Design review of an antibody Fv against FeoA

The target is FeoA from Cyclobacteriaceae, a small component of a bacterial ferrous iron uptake system.

Target sequence: MTADQLKISHSAIIEDLIDSPLKVNLMELGFLPGKKITLQFKAPSNGPLAFLIENTLLALRKQEAALLQVKIIS

Starting Fv: VH: QVQLQESGPGLVKPSQTLSLTCSFSGFSRSISSATIGWIRQPSGKGLEWLAHIDWNDEKSYNPSLKSRLTISKDTSKNQVSLKITSVTAADTAVYFCAHEQLGLGAIGYWGQGTLVTVSS VL: DIQMTQSTSSLSASVGDRVTITCRASQSVSFFLNWYQQKPGKAVKLLIYYASKLGSGVPSRFSGSGSGTDYTLTISSLQQEDFATYFCQQVYTSSTTFGQGTKLEIK

A model of the two together, with the target as the first chain:
């Protein structure tokens, strides 16, 4: 599944990044394979998603979050 | 360093099409990885978001203006353009281009703005 | 659309004052709120994102707070260079909207 499908307060491990023009930029922000992310806030519809990663809160749009392949852990 | 510069006609007659171009430099990658938007400010008034185009060429428009707006991107020239059709005096404003920074949910960089006046 | 209201359009203050600027949303925006500084002849500058996070290169005298519908920008000790117009922005919806601005002037 991809990170845009995560539910509020659920966590996942990043397995891979889908190839895209954003791949390096997402990696520079800390979205790396093996890292845990938690969805803390989600705006309605296709609004932004706020992820906690390594104690930093980062906001991605739905399409940006969809570039992160993840496995749910809780 | 990221730099954005707007280019526009200065003066446009009512009913004509307003065309604006935003040129970019200083991105770590080409504009193909950026989300670029347009915001305007009528004299003495607040800011109004118009449109943006993202890295995947998906376009979003202010719903109240959508029928008159067209945004496009030319990655080979590092440019984003906005067209506004059927202009009136209400379209007189300073027009800003804006870079929405990945991960912030915010506009990280703004251009200086360009004044467009709609007058007979 | 979510309406963003800055109830004060103009505010006078002296260098060294603590200044608070408020922004109210017509519905909850869940911390998806930004603050910008606009000066004549200069590019608009991001001050605060995600309600409370400091933008790059922004002095620590700036802070943001709030939740739900009510958000504030605080300048703890006003400097000469802080006289400007301040705007809030909600990014909770895809149709982002701005407050009308608060102009901060030298007393």
């Amino acid at each position: 599944m991809t990170a845009d499908q995560l539910k509020i307060s659920h966590s996942a491990i990043i397995e891979d990044l889908i190839d895209s023009p954003l791949k390096v930029n997402l990696m520079e922000l800390g979205f790396l394979p093996g890292k845990k992310i938690t969805l803390q806030f989600k705006a309605p519809s296709n609004g932004p998603l706020a992820f906690l990663i390594e104690n930093t809160l980062l906001a991605l749009r739905k399409q940006e979050a969809a570039l992160l392949q993840v496995k749910i852990i809780s | 360093q990221v730099q954005l510069q707007e280019s526009g006609p200065g003066l446009v007659k009512p009913s004509q099409t307003l065309s604006l171009t935003c040129s970019f430099s200083g991105f770590s990658r080409s504009i193909s990885s950026a989300t670029i938007g347009w915001i305007r400010q009528p004299s003495g008034k607040g800011l109004e978001w118009l449109a943006h185009i993202d890295w995947n060429d998906e376009k979003s428009y202010n719903p109240s203006l959508k029928s008159r707006l067209t945004i496009s991107k030319d990655t080979s020239k590092n440019q984003v353009s906005l067209k506004i059709t059927s202009v009136t005096a209400a379209d007189t404003a300073v027009y800003f281009c804006a870079h929405e920074q990945l991960g912030l949910g915010a506009i990280g960089y703004w251009g200086q703005g360009t004044l467009v006046t709609v007058s007979s | 659309d979510i309406q963003m209201t800055q109830s004060t359009s103009s505010l006078s203050a002296s260098v060294g004052d603590r200044v608070t600027i408020t922004c109210r949303a017509s519905q909850s925006v869940s911390f998806f709120l930004n603050w910008y500084q606009q000066k004549p002849g200069k590019a608009v500058k991001l001050l605060i994102y995600y309600a409370s996070k400091l933008g790059s290169g922004v002095p620590s005298r700036f802070s943001g707070s709030g939740s739900g519908t009510d958000y504030t920008l605080t300048i703890s000790s006003l400097q000469q260079e802080d006289f400007a117009t301040y705007f809030c922005q909600q990014v909770y919806t895809s149709s982002t909207t701005f407050g009308q601005g608060t102009k901060l002037e030298i007393k």

The site has a helical side, with target Leu22, Asn25, Leu26, Leu29, Gln63, Glu64 and Leu67 beside the loop residue Pro21. Its other side is made of strands, including target Phe41, Pro48, Ala50 and Leu57 through Arg61, and a loop carrying Ala43 and Pro44.

HC and LC mark the binder's heavy and light chains, each numbered sequentially. The template is the best design so far, initially the starting Fv. Structures and binding effects alike are computed, not measured.

1. Relative to the template, HC Glu58 to Asp is predicted to leave the association with the target about the same. In CDR-H2, the glutamate lies against target Gln63 and hydrogen bonds to it, while the shorter aspartate hardly reaches it. HC Arg29 also loses its salt bridge to target Glu28. Neither polar link appears essential, but the substitution brings no gain and is not kept.

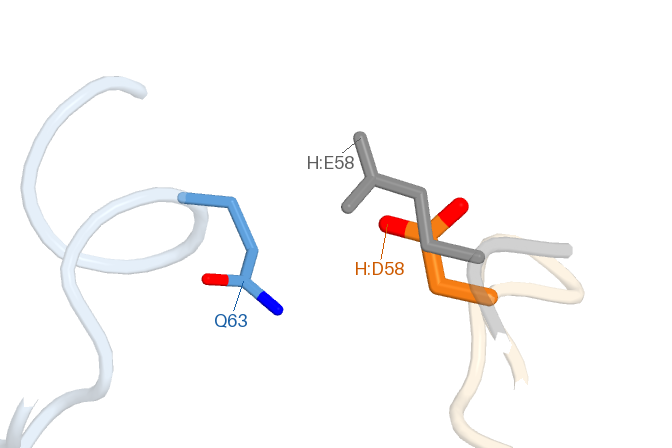
HC Glu58 to Asp beside target Gln63, with the old side chain in gray, the new one in orange and the target in blue. Here and below, any dashes link polar atoms that lie close in one sampled model; a bond that most other predictions lack is treated as absent in the text.

2. Predicted binding with HC Trp55 to Ile and HC Glu58 to Leu worsens sharply. In the template, the CDR-H2 tryptophan covers target Pro21, Leu22, Gln63 and Leu67, and the glutamate hydrogen bonds to Gln63. The variant cannot be placed reliably on the target, so its contacts are unknown. Losing a broad ring from a largely nonpolar patch is a plausible cause, although the two substitutions are not separated.

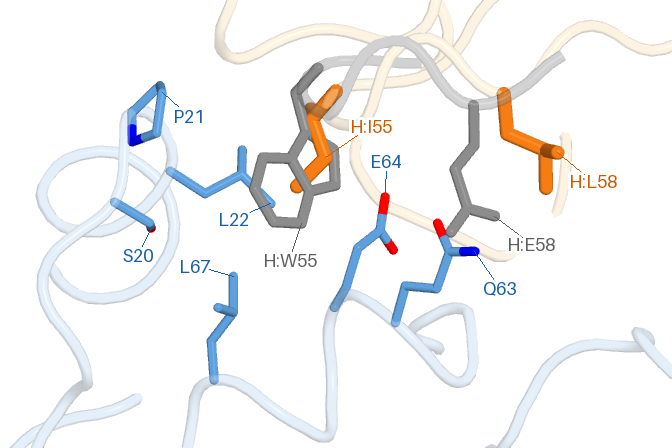
HC Trp55 to Ile and HC Glu58 to Leu, with target Pro21, Leu22, Gln63 and Leu67.

3. With HC Gly103 to Leu in place, the binder is expected to underperform the template. This CDR-H3 glycine makes a backbone-to-backbone hydrogen bond with target Ala59. Leucine rests against target Leu58 instead, and the bond is gone. Glycine's small size and flexibility probably let the loop approach the strand in a way that a bulky side chain prevents.

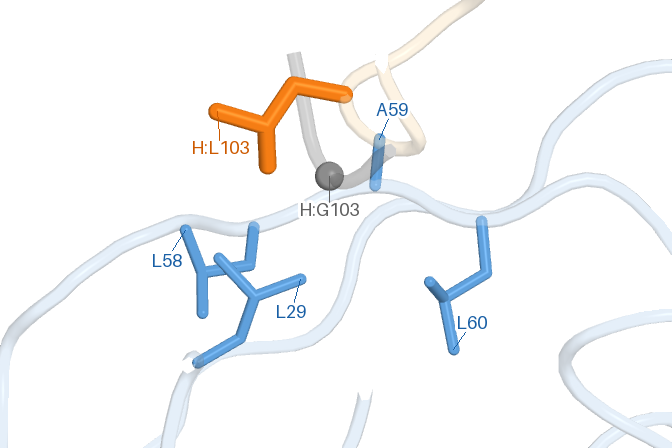
HC Gly103 to Leu, with target Leu29, Leu58, Ala59 and Leu60.

4. Computed binding strength for the variant with HC Gly105 to Tyr and LC Phe32 to Tyr seems level with the template. In CDR-H3, a glycine that grazes target Ala59 becomes a ring lying against Pro48 and Arg61. In CDR-L1, LC Tyr32 hydrogen bonds to the backbone of target Phe41 and Pro48, and its packing moves from Phe41, Pro48 and Ala50 to Ala43 and Pro48. HC Glu100, however, comes close to the similarly charged target Glu64. Repulsion or the cost of burying polar groups may offset the added contacts, and neither substitution is kept.

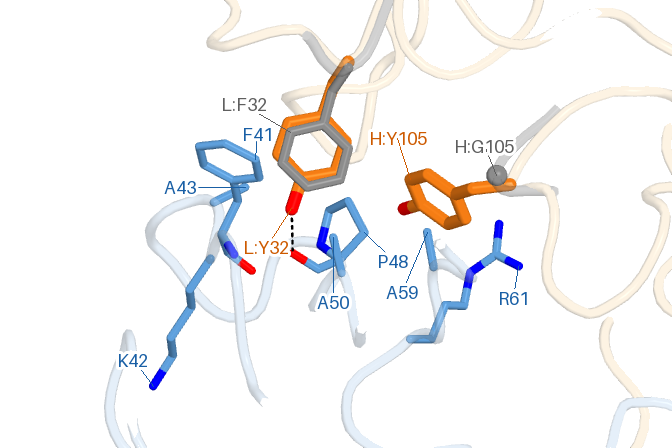
LC Phe32 to Tyr and HC Gly105 to Tyr, with target Phe41, Ala43, Pro48, Ala50, Ala59 and Arg61.

5. The modelled interaction made by the variant with HC Trp55 to Ile and LC Phe31 to Tyr loses a great deal of strength against the template. The original residues contact the target's Pro21 patch and Phe41, respectively, and no dependable binding arrangement emerges for their replacements. Variant 2 shares both HC Ile55 and this result, which points to the tryptophan without isolating it.

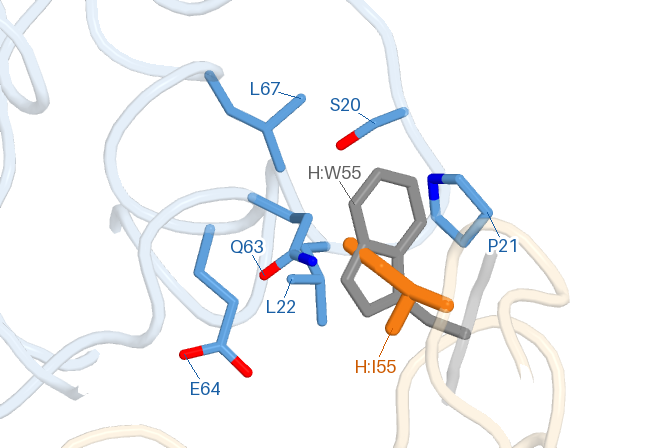
HC Trp55 to Ile, with target Ser20, Pro21, Leu22, Gln63, Glu64 and Leu67.

6. Relative to the template, LC Ser30 to Asn does not appreciably alter the predicted association. Either small polar side chain at this CDR-L1 position only brushes target Phe41, as suits a peripheral role. HC Arg29 loses its hydrogen bond to target Asn25 at no evident cost. The starting Fv remains the template.

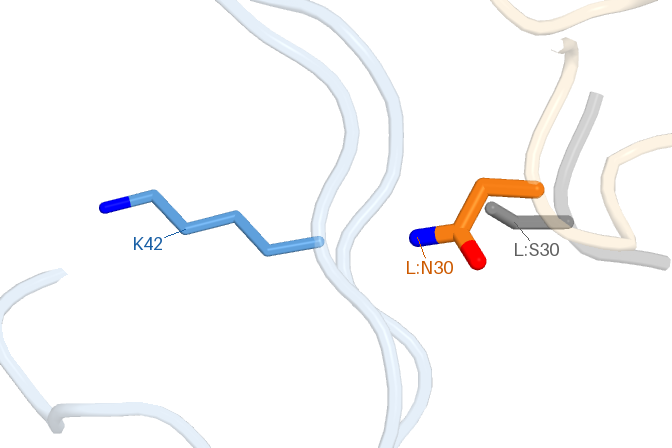
LC Ser30 to Asn, with target Lys42.

7. Predicted binding with LC Phe31 to Ile improves. Both side chains sit against target Phe41 from CDR-L1, so the contact changes lie with their neighbours. LC Phe32 gains target Ala43, while LC Tyr50 in CDR-L2 leaves target Phe41 and Ala50 to contact Leu58 and hydrogen bond to the Ala59 backbone. The smaller, branched residue may preserve the hydrophobic contact while giving nearby rings room to settle. This variant becomes the template.

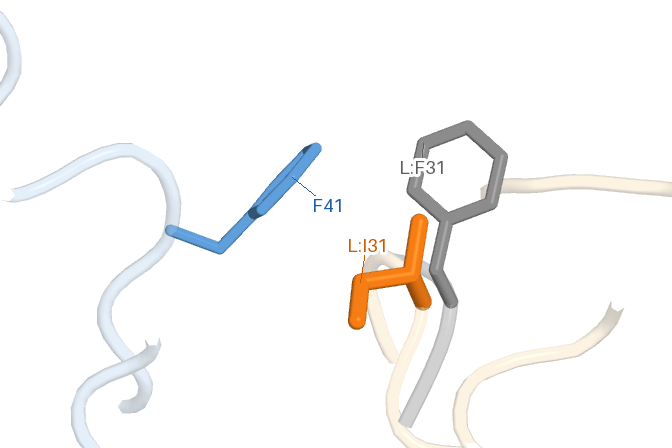
LC Phe31 to Ile, with target Phe41.

8. With HC Ser32 to Ala and LC Ile31 to Phe in place, the binder is predicted to underperform the template. The CDR-H1 position makes only glancing contact with target Pro21 as either residue. The restored phenylalanine still meets target Phe41, but LC Tyr50 returns to Phe41 and Ala50, giving up Leu58 and Ala59. This largely undoes variant 7, making the reversion the likelier cause.

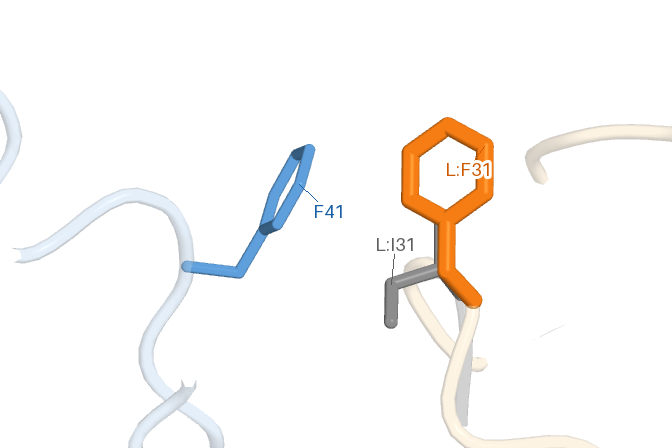
LC Ile31 to Phe, with target Phe41.

9. Computed binding strength for the variant with LC Ile31 to Phe and LC Val91 to Ala seems lower than for the template. LC position 31 stays against target Phe41, and position 91 in CDR-L3 only skims target Pro48 before and after. The contacts do not explain the decline. It fits a preference for LC Ile31, but no LC Tyr50 shift appears here, so that shift may not be the whole explanation.

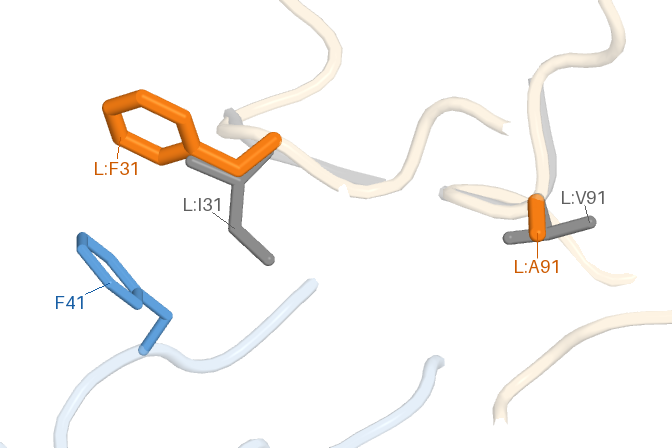
LC Ile31 to Phe and LC Val91 to Ala, with target Phe41.

10. The modelled interaction made by the variant with HC Glu100 to Gln and LC Tyr92 to Val keeps about the strength of the template. Neutral glutamine in CDR-H3 gives up the salt bridge to target Arg61, but HC Asp54 forms one instead, possibly compensating. In CDR-L3, valine contacts target Ala43 and Pro44 as tyrosine does, suggesting that a modest nonpolar surface can serve there. The template is unchanged.

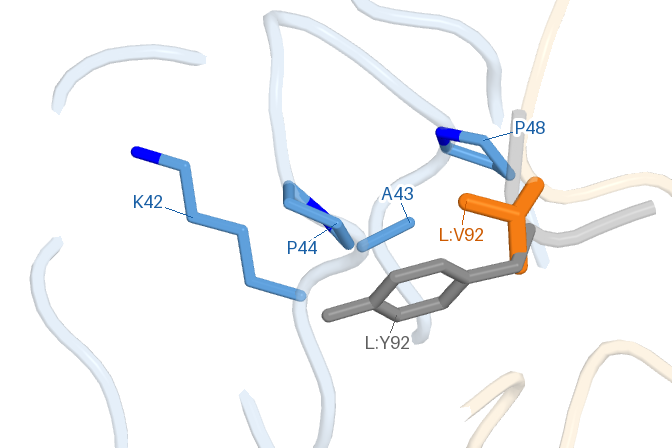
LC Tyr92 to Val, with target Lys42, Ala43, Pro44 and Pro48.

11. Relative to the template, LC Ile31 to Lys weakens the predicted association. Isoleucine leans on target Phe41, whereas the flexible, charged lysine finds no lasting partner. LC Tyr50 again moves from target Leu58 and Ala59 to Phe41 and Ala50. Removing the original ring is evidently not enough, and the position seems to favor a compact hydrophobic side chain.

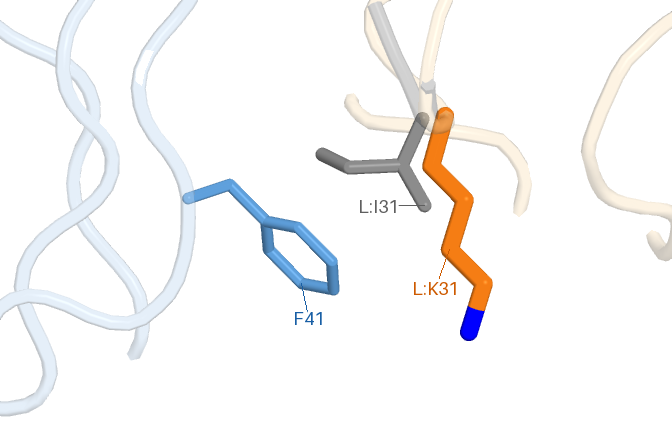
LC Ile31 to Lys, with target Phe41.

12. Predicted binding with LC Phe32 to Leu and LC Tyr92 to Arg worsens greatly. The phenylalanine spans target Phe41, Ala43, Pro48 and Ala50, of which leucine retains only Phe41. Arginine still lies along target Ala43 and Pro44 but brings a charge to nonpolar residues, and LC Tyr50 loses target Leu58. Reduced coverage and the added charge could both contribute.

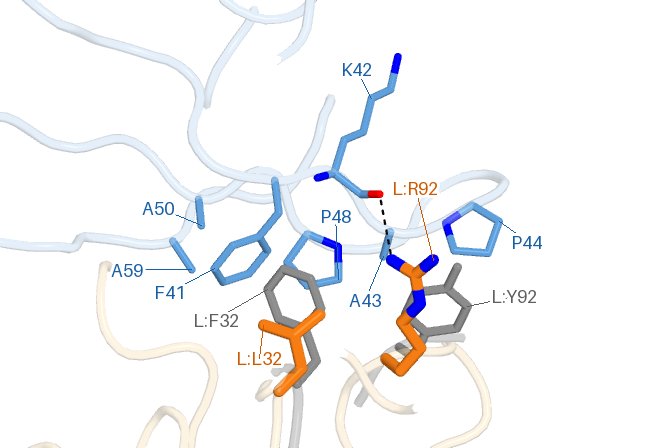
LC Phe32 to Leu and LC Tyr92 to Arg, with target Phe41, Ala43, Pro44, Pro48 and Ala50.

13. With HC Glu100 to Asp in place, the binder is expected to underperform the template. Aspartate keeps the charge but is a methylene shorter. The salt bridge to target Arg61 disappears, no stable contact replaces it at this position, and the Fv sits differently on the target. Because variant 10 tolerates glutamine while HC Asp54 takes over, what matters may be that some acidic group reaches Arg61.

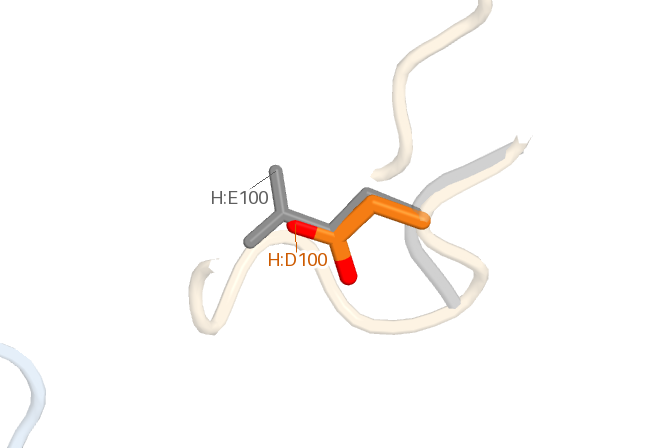
HC Glu100 to Asp, with the old binder laid onto the new pose and no target residue near enough to draw.

14. Computed binding strength for the variant with HC Gly108 to Lys and LC Thr93 to Gly seems higher than for the template. These positions, in CDR-H3 and CDR-L3, make no persistent contact with the target before or after, so contacts do not account for the gain. An indirect effect on loop shape or charge is possible, and neither substitution can be credited alone. Both join LC Ile31 in the template.

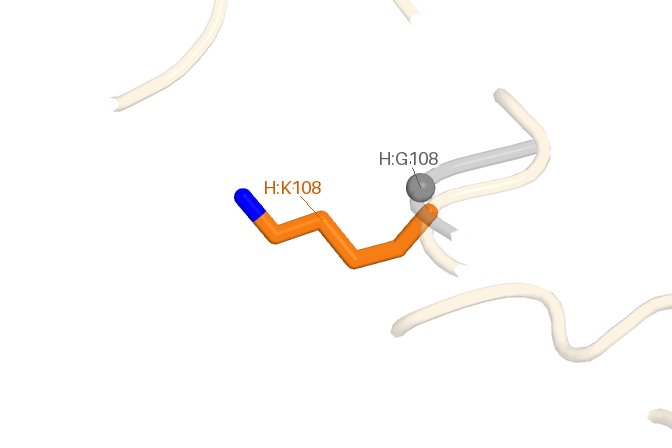
HC Gly108 to Lys, with no target residue near enough to draw.

15. The modelled interaction made by the HC Asp54 to His variant roughly keeps the strength of the template. The CDR-H2 aspartate scarcely meets target Gln63, while histidine lays its ring against target Arg61. With HC Glu100 available to pair with that arginine, a further contact may add little. The substitution is not carried forward.

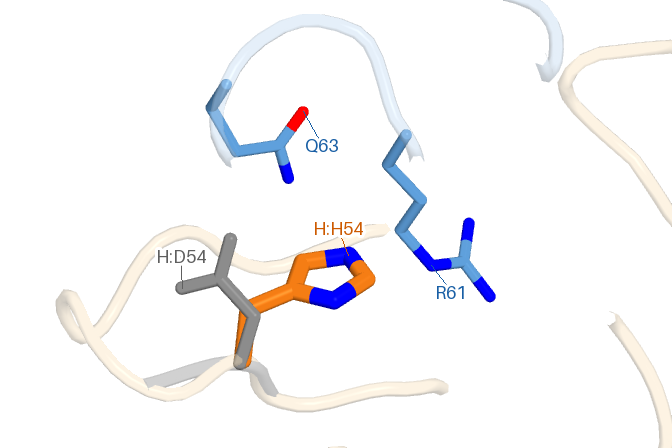
HC Asp54 to His, with target Arg61 and Gln63.

16. Relative to the template, HC Ser32 to Ile with LC Phe32 to Val is predicted to weaken the association. The HC position loses its faint contact with target Pro21. LC Phe32 covers target Phe41, Lys42, Ala43, Pro48 and Ala50, and valine holds none of them steadily. LC Tyr92 also loses target Ala43. In return, LC Val29 and LC Val91 meet target Pro44 and Pro48, respectively, and LC Gly93 makes a backbone hydrogen bond with Pro44. These gains apparently cannot replace the ring, although the HC substitution may share the cost.

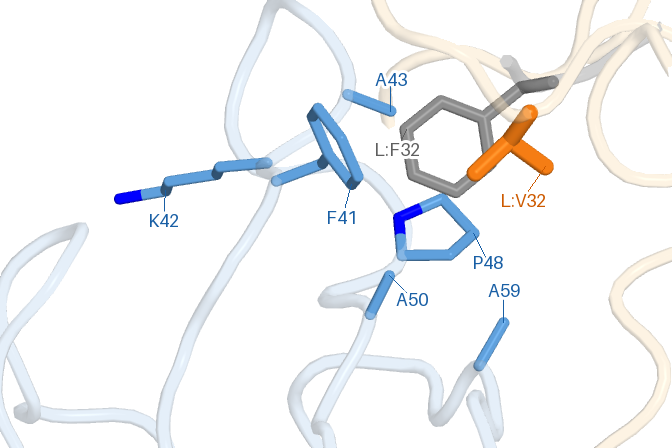
LC Phe32 to Val, with target Phe41, Lys42, Ala43, Pro48 and Ala50.

17. Predicted binding with LC Tyr50 to Leu improves. The tyrosine lies along target Leu57, Leu58 and Ala59 and hydrogen bonds to the Ala59 backbone. Leucine keeps only the packing against Leu57 and Ala59, while LC Phe32 extends its contact to target Leu49. The hydrogen bond therefore looks dispensable. A smaller aliphatic residue may fit this nonpolar strand better and let the neighbouring ring seat more fully. The substitution is kept.

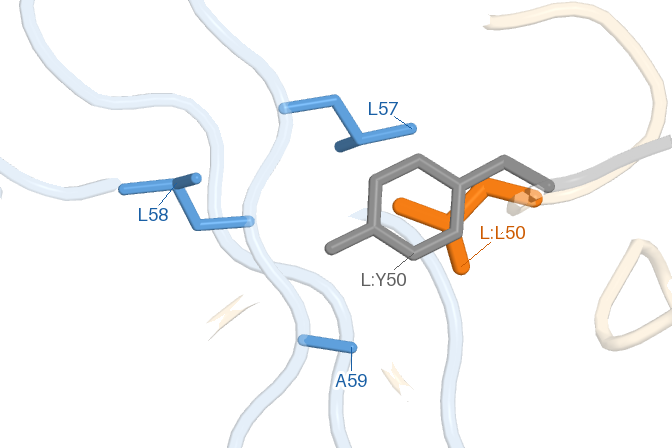
LC Tyr50 to Leu, with target Leu57, Leu58 and Ala59.

Variant 17 is the best design overall, combining HC Gly108 to Lys, LC Phe31 to Ile, LC Tyr50 to Leu and LC Thr93 to Gly. Its predicted binding is far better than that of the starting Fv, and its interface is modelled with confidence.

Final Fv: VH: QVQLQESGPGLVKPSQTLSLTCSFSGFSRSISSATIGWIRQPSGKGLEWLAHIDWNDEKSYNPSLKSRLTISKDTSKNQVSLKITSVTAADTAVYFCAHEQLGLGAIKYWGQGTLVTVSS VL: DIQMTQSTSSLSASVGDRVTITCRASQSVSIFLNWYQQKPGKAVKLLIYLASKLGSGVPSRFSGSGSGTDYTLTISSLQQEDFATYFCQQVYGSSTTFGQGTKLEIK

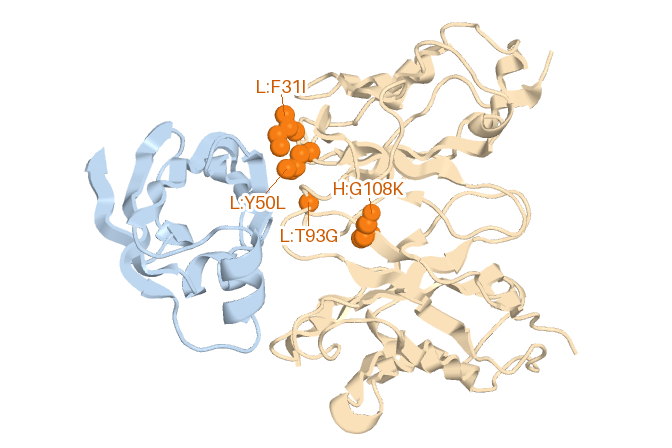
The final complex, with the target in pale blue, the binder in pale orange and side chains that differ from the start as orange spheres.

On the target's helical side, the predictions favor broad hydrophobic coverage. HC Trp55 covers target Pro21, Leu22 and Leu67, and HC Leu102, which is never varied, sits among Asn25, Leu26, Leu29, Leu60 and Glu64. Along the adjoining strand, they favor HC Gly103 for its backbone bond to target Ala59, and an acidic residue that reaches target Arg61, as HC Glu100 does. The polar links from HC Arg29 and HC Glu58 appear less important.

Around target Phe41, the predictions favor an aromatic ring at LC position 32, supported by aliphatic LC Ile31 and LC Leu50, with tyrosine or valine at LC position 92 against target Ala43 and Pro44. HC Lys108 and LC Gly93 are favored as a pair, for reasons unknown. The predictions argue against leucine at HC position 103, aspartate at HC position 100, and lysine or phenylalanine at LC position 31. On the evidence of paired substitutions only, they also disfavor arginine at LC position 92 and replacing the ring of HC Trp55 or LC Phe32 with a smaller aliphatic side chain.